A phenylalanine on a target helix stands out at this site, surrounded by side chains from the nanobody's framework, CDR1 and CDR3. The target is vanillate O-demethylase oxidoreductase from Enterobacterales, possibly a single domain of it. All structures and outcomes here are computed, with each verdict resting on a modelled interface and none on an experiment.

Target sequence: MEEYRWSPSQFVFERFTPAAENNTAAKNAFYIELASSGQRLQVAADQTIAQVLQHAGVEVVLSCEQGMCGSCITGVLDGLPEHRDSVLTAEEKAGNDQITLCCSRAKSPLLVLDL

Starting nanobody: QVQLVESGGGLVQAGDSLRLSCAASGRNFSILIMAWFRQAPGKEREFVAAIYWTKGRTYYADSVRGRFTISKDNAKNTVNLRMNSLKSEDTAIYYCAAEVLEYDDSGDTFEELVYWGQGTQVTVSS

Backbone model:
């Protein structure tokens, strides 16, 4: 089942095809993008990344959901996280290549997640 | 409103190199991704390369991987395409494209939009 994978270049191409009116979002919202599929989702101010992923049918491993365990740590391929967890070390947070899906947000308008 | 202006196209010989640039200008916008596409006469527009704006993650079409390099200059809102080892098959109009967030004057809301440049001709003679 895992032997066939979509090319990342296909997902970037789809973003640049002509499309209907794009989404409008309020401040404090941001976008996440799944690297494996190119799927892009909006995370509103009152939502967590984990909630948005689960609502979209994406499998997410959650344990504490409060930023105190490592179950939801996920790779960040592009973008700048806004870290709100108590699991990553200061050095790990400064590297900005990981994020806790259950509590953290974004300082950049887009996060590309290794999912 | 965002405008994209390509430059650097021209006529070169096979095996030569060429550098394209595309500058994004406008008010109250943030770039998410910039990309290059190309279209040869009588063919469909095809993807060439893309770069994510925050940390510079890149993607290339298989036909140009290893020969073309996409890069960015965040301070100038400019994307570049260095094309090495050009072939006659690379002859096309090259288009710059950008996916951006465009903010209202108060910064309270934004809209995701895609903009295209006018294109710049690259011709590779044998």

Numbering is sequential along each chain and follows no antibody scheme. The phenylalanine is target F16. Binder CDR2 lies against the loop around target D78, while CDR3 follows target N23 to K27. Each candidate makes two replacements in the template, the best binder so far.

The first candidate combines K55->W and F110->Y. In CDR2, K55 hydrogen-bonds to target D78 and N96; in CDR3, F110 pairs its backbone with target A25 and rests against A29 and Y31. The result is a large predicted loss. No reliable pose emerges, so the cause could lie with either replacement.

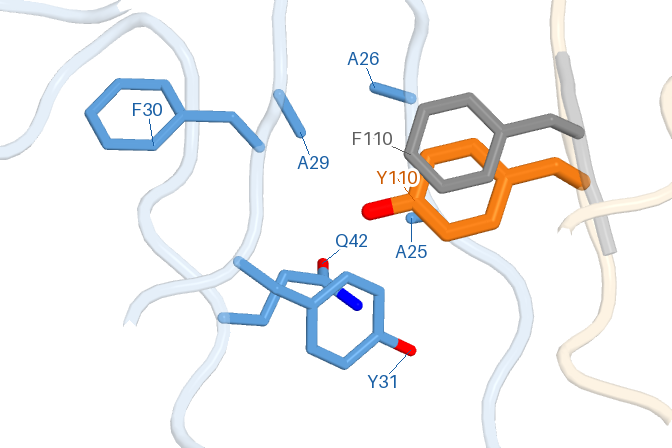
F110->Y near target A25, A29 and Y31, with the old side chain gray, the new one orange and target residues blue. These views use one predicted model apiece and draw its polar contacts as dashes; some don't hold up in repeat predictions, and the text doesn't count them.

Y52->F and D108->E come next. Y52 of CDR2 sits among target E33, D78, L110 and V112, hydrogen-bonding to E33, while D108 of CDR3 holds target K27 by a backbone bond and a salt bridge. This candidate is predicted to bind more weakly. F52 keeps the packing but lacks the hydroxyl for E33, and E108 keeps only the backbone bond. Either missing polar contact may contribute.

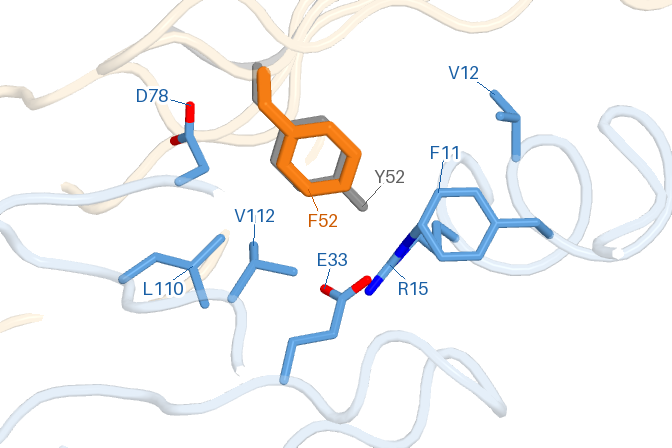
Y52->F among target E33, D78, L110 and V112.

Y52->I changes the same tyrosine, alongside E99->Y in CDR3, where the glutamate lies on target R15 and F16 and forms a salt bridge with R40. The pair is computed to be strongly unfavorable. The binder cannot be placed with confidence, though giving up both an aromatic ring and a charge pair is a plausible cause.

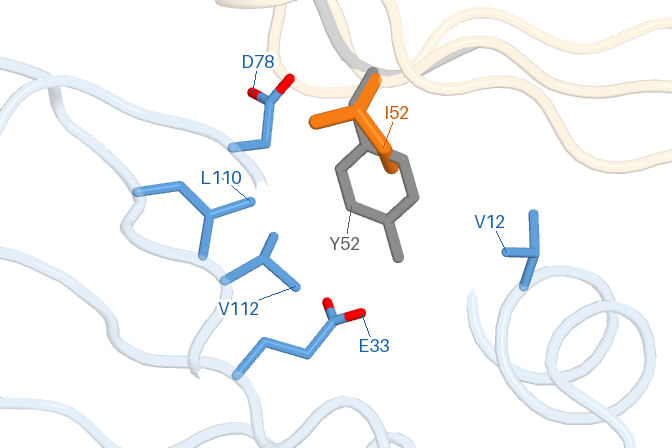
Y52->I laid onto the template's pose, near target E33, D78 and L110.

A50->Y and K55->R both fall in CDR2. A50 only grazes target V12, and K55 meets target D78 and N96. Together they give a predicted gain and become the template. Y50 now packs against V12, while R55 hydrogen-bonds to the backbones of target G79, G95 and N96 and pairs with D97. Arginine's multiple donors seem suited to these loop carbonyls, but the space filled by Y50 may matter too.

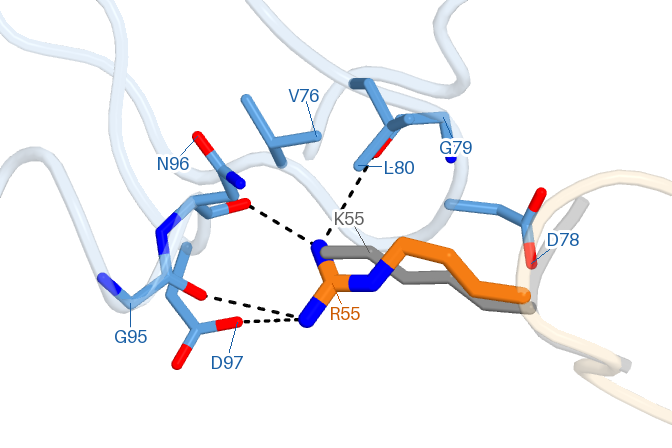
K55->R beside target D78, G79, G95, N96 and D97.

In CDR3, L101->T shortens a leucine lying on target Y31 and P109, and G107->M replaces a glycine that brushes target K27. Predicted binding is about the same, and the template stays. T101 retains Y31, M107 finds no lasting partner, and binder F110 loses its packing. New contacts elsewhere, including binder L32 with target L110, may compensate.

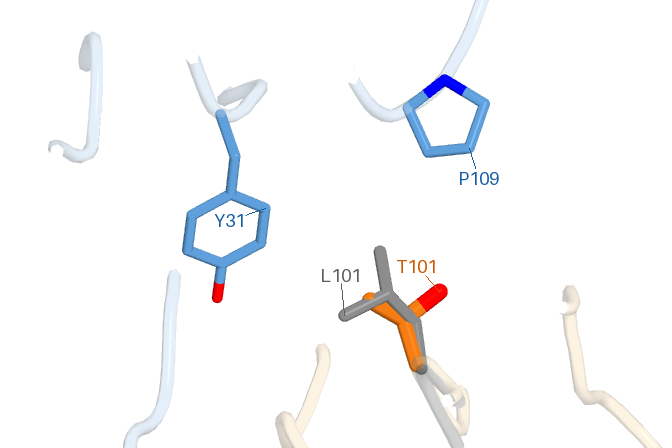
L101->T next to target Y31 and P109.

Y52->L and D108->Q replace the residues that hydrogen-bond to target E33 and the K27 backbone, respectively. A predicted loss follows. The pose shifts, L52 reaches only target D78 and L110, and Q108 has no steady contact. Leucine probably fills the tyrosine's place incompletely, although the release of K27 could also count.

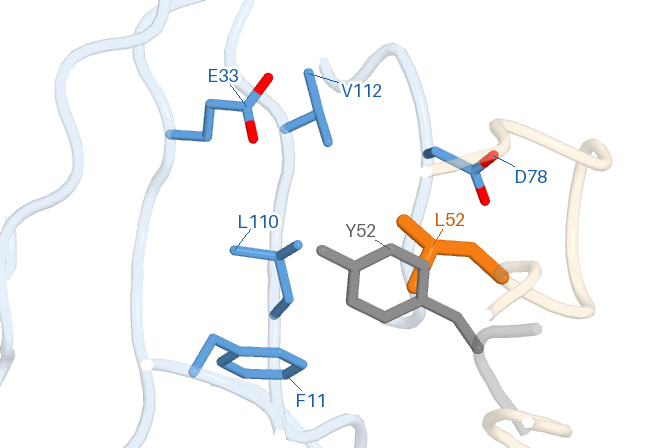
Y52->L with target E33, D78, L110 and V112.

L32->D and F110->D introduce two aspartates. L32 of CDR1 touches target P109, and F110 covers target A25, A26, K27, A29 and Y31. The candidate is predicted to bind far more weakly. It has no dependable pose, but burying carboxylates against these largely nonpolar surfaces would be expected to cost a great deal.

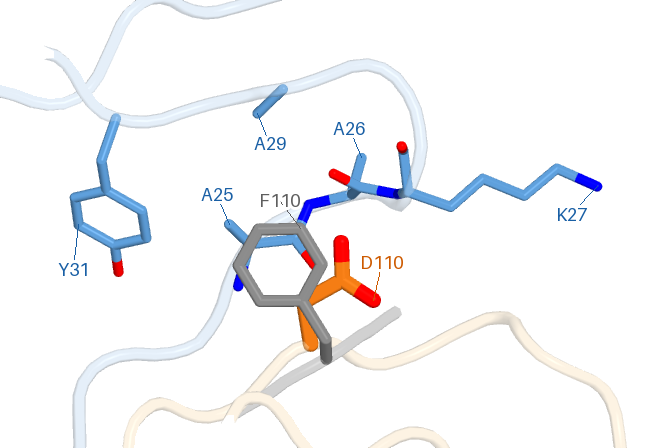
F110->D laid onto the template's pose, near target A25, A29 and Y31.

D108->E returns, now with E111->S. In this template D108 has only its backbone bond to target K27, and E111 packs against and hydrogen-bonds to target N22. The combination is computed to be favorable and is carried forward. E108 preserves the backbone bond, and S111 hydrogen-bonds to target T24. A small neutral residue may suit a position near acidic target E21, though neither replacement is tested alone.

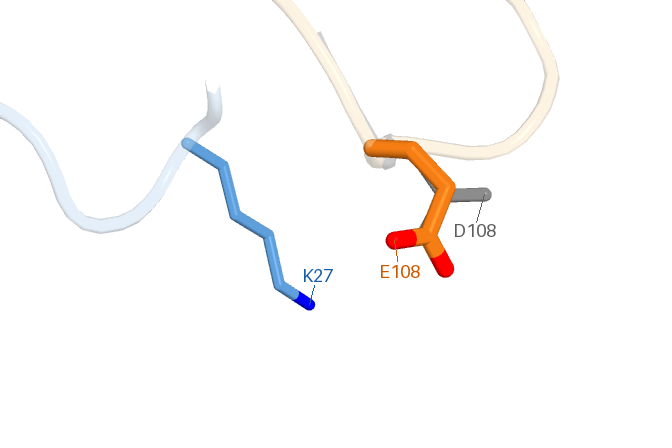
D108->E beside target K27.

Y52->S removes the ring lying between target E33 and L110, and R57->H replaces a CDR2 arginine that leans on target L77 and bonds through its backbone to D78. The predicted loss is large. With no trustworthy pose, a gap left by the small serine is only a possible explanation.

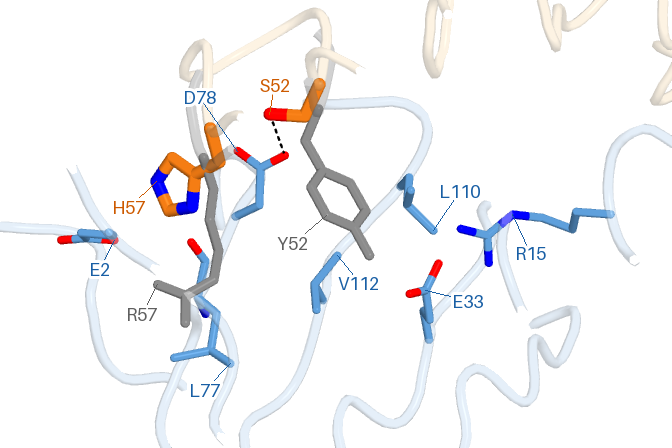
Y52->S and R57->H near target E33, L77, D78 and L110.

Y52->W and F110->H exchange one ring for another, at the E33 hydrogen bond and on the target's A25 to Y31 patch. Binding is predicted to be much weaker, and the complex has no well-defined arrangement. Tryptophan may be too bulky or histidine too polar; simply keeping both positions aromatic appears insufficient.

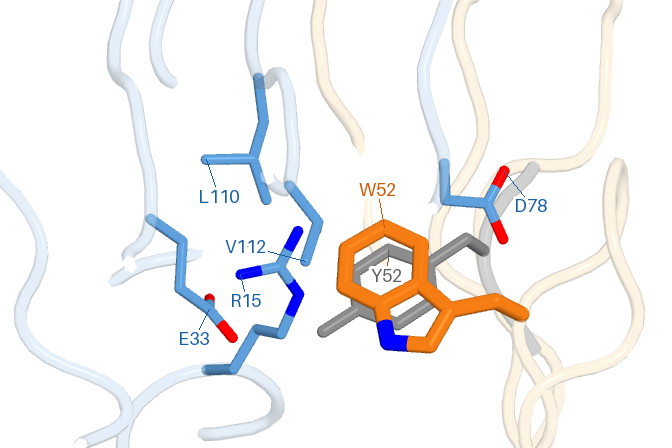
Y52->W among target R15, E33, D78 and V112.

S111->N and L113->M alter the CDR3 serine bonded to target T24 and a leucine that scarcely meets target N22. They are computed to be neutral and are not kept. N111 engages T24 more extensively, M113 has no stable contact, and binder Y59 leaves target P8. These small changes may cancel out.

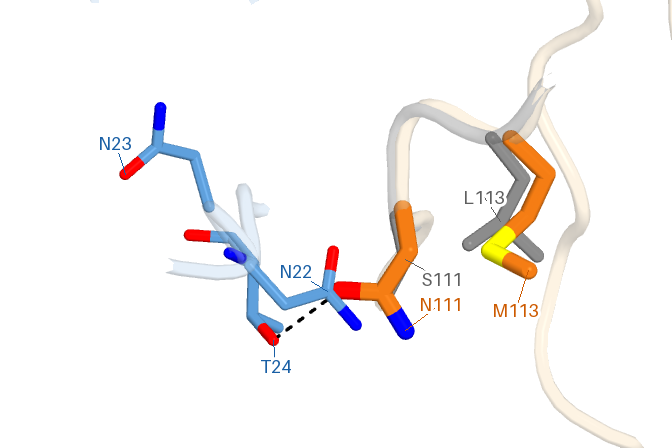
S111->N and L113->M along target N22, N23 and T24.

F110->I and S111->D change neighbors, the first spread over target A25, A29 and Y31, the second bonded to T24. This pair is computed to be unfavorable. I110 merely skims target N22 to T24, and binder E108 loses its backbone bond to target K27. D111 bonds to the target N22 backbone but sits close to E21. Lost packing and charge repulsion are both plausible causes.

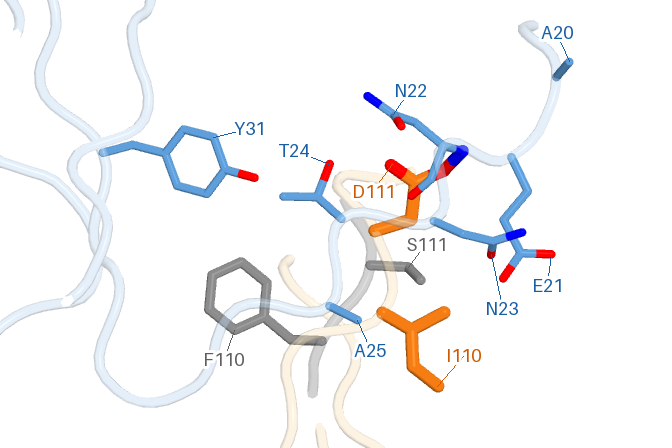
F110->I and S111->D near target E21, N22, T24 and Y31.

Y59->F takes the hydroxyl from a CDR2 ring resting on target P8, and L113->K replaces the leucine at the fringe of target N22. Predicted binding hardly moves, so the template is unchanged. F59 still meets P8, suggesting that the ring suffices, and K113 makes no persistent contact.

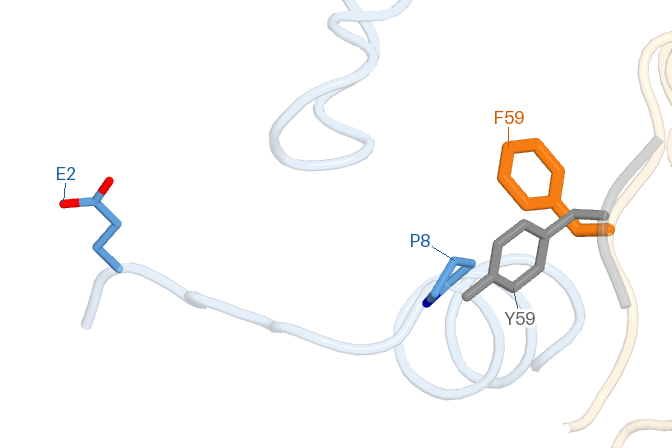
Y59->F with target E2 and P8.

L32->E is paired with T109->F. L32 packs against target P109 and L110, and T109 of CDR3 against target A25. A large predicted loss results. E32 gains a salt bridge to target R40 but leaves P109, F109 touches A25 and A26, and binder T54 and R57 lose contacts with target S108 and D78. The new charge pair may not repay the lost packing, though the bulk of F109 could share the blame.

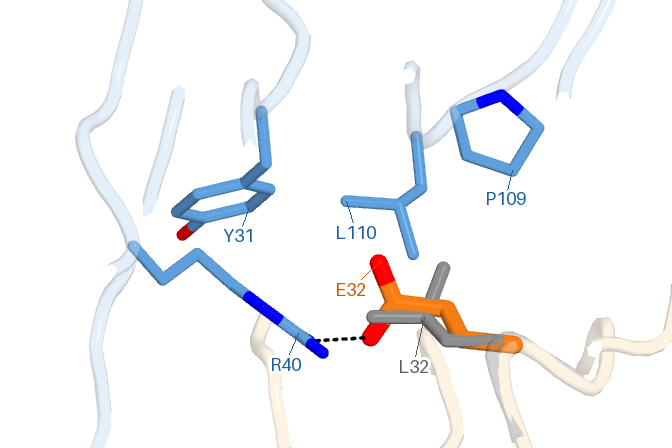
L32->E among target Y31, R40, P109 and L110.

I33->T replaces a CDR1 residue lying on target R15 and F16, and E112->L removes a CDR3 salt bridge to target R40. The candidate is predicted to bind more tightly and becomes the template. T33 makes only glancing contact, but L112 packs against target Y31 and pairs its backbone with N23. Binder Y50 also reaches target F16 and hydrogen-bonds to R15. These additions may outweigh the lost bridge, especially as binder E99 still pairs with R40.

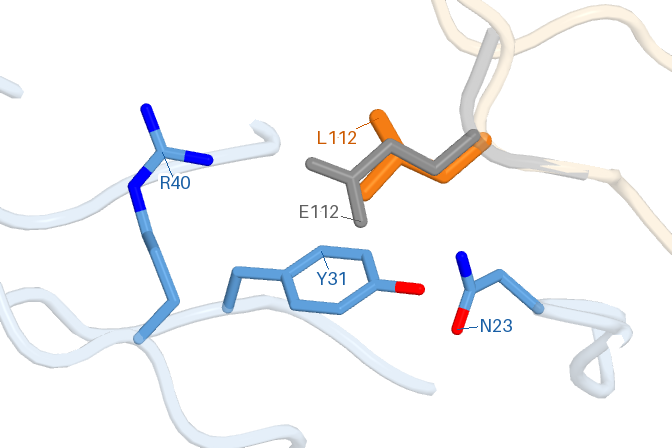
E112->L near target N23, Y31 and R40.

That candidate is the best overall. It carries I33->T, A50->Y, K55->R, D108->E, E111->S and E112->L, and is predicted to bind far more tightly than the starting nanobody, with a confidently modelled interface.

Final sequence: QVQLVESGGGLVQAGDSLRLSCAASGRNFSILTMAWFRQAPGKEREFVAYIYWTRGRTYYADSVRGRFTISKDNAKNTVNLRMNSLKSEDTAIYYCAAEVLEYDDSGETFSLLVYWGQGTQVTVSS

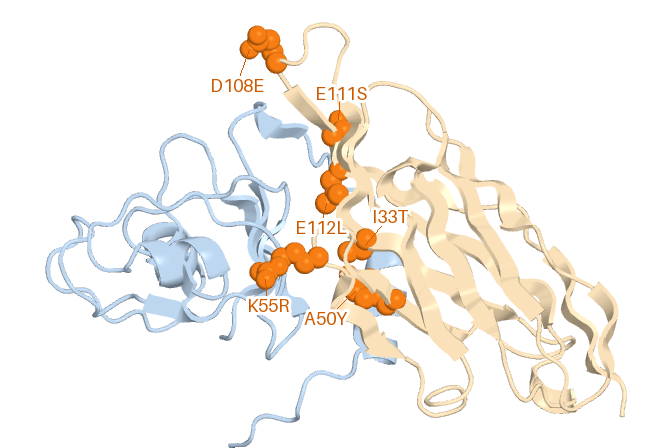
The final complex, with the target pale blue, the binder pale orange and side chains that differ from the start as orange spheres.

Against this target, the predictions favor a largely nonpolar surround for target V12, F13 and F16, built from binder A35, F37, F47, Y50, A97, V114 and W116, with E99 bridging to target R40. In CDR2 they favor tyrosine at 52, for both packing and the bond to target E33, and arginine at 55, facing loop carbonyls and target D97. In CDR3 they favor backbone pairing with target N23, A25 and K27, phenylalanine at 110 and leucine at 112 against target Y31, and a neutral hydrogen-bonding residue at 111. Binder positions 59, 101, 107 and 113 tolerate the replacements tried.

Because replacements come in pairs, individual preferences remain inferences. Still, every candidate that changes binder Y52 or F110, or puts an acid in place of L32, shows a predicted loss, making those the changes to avoid.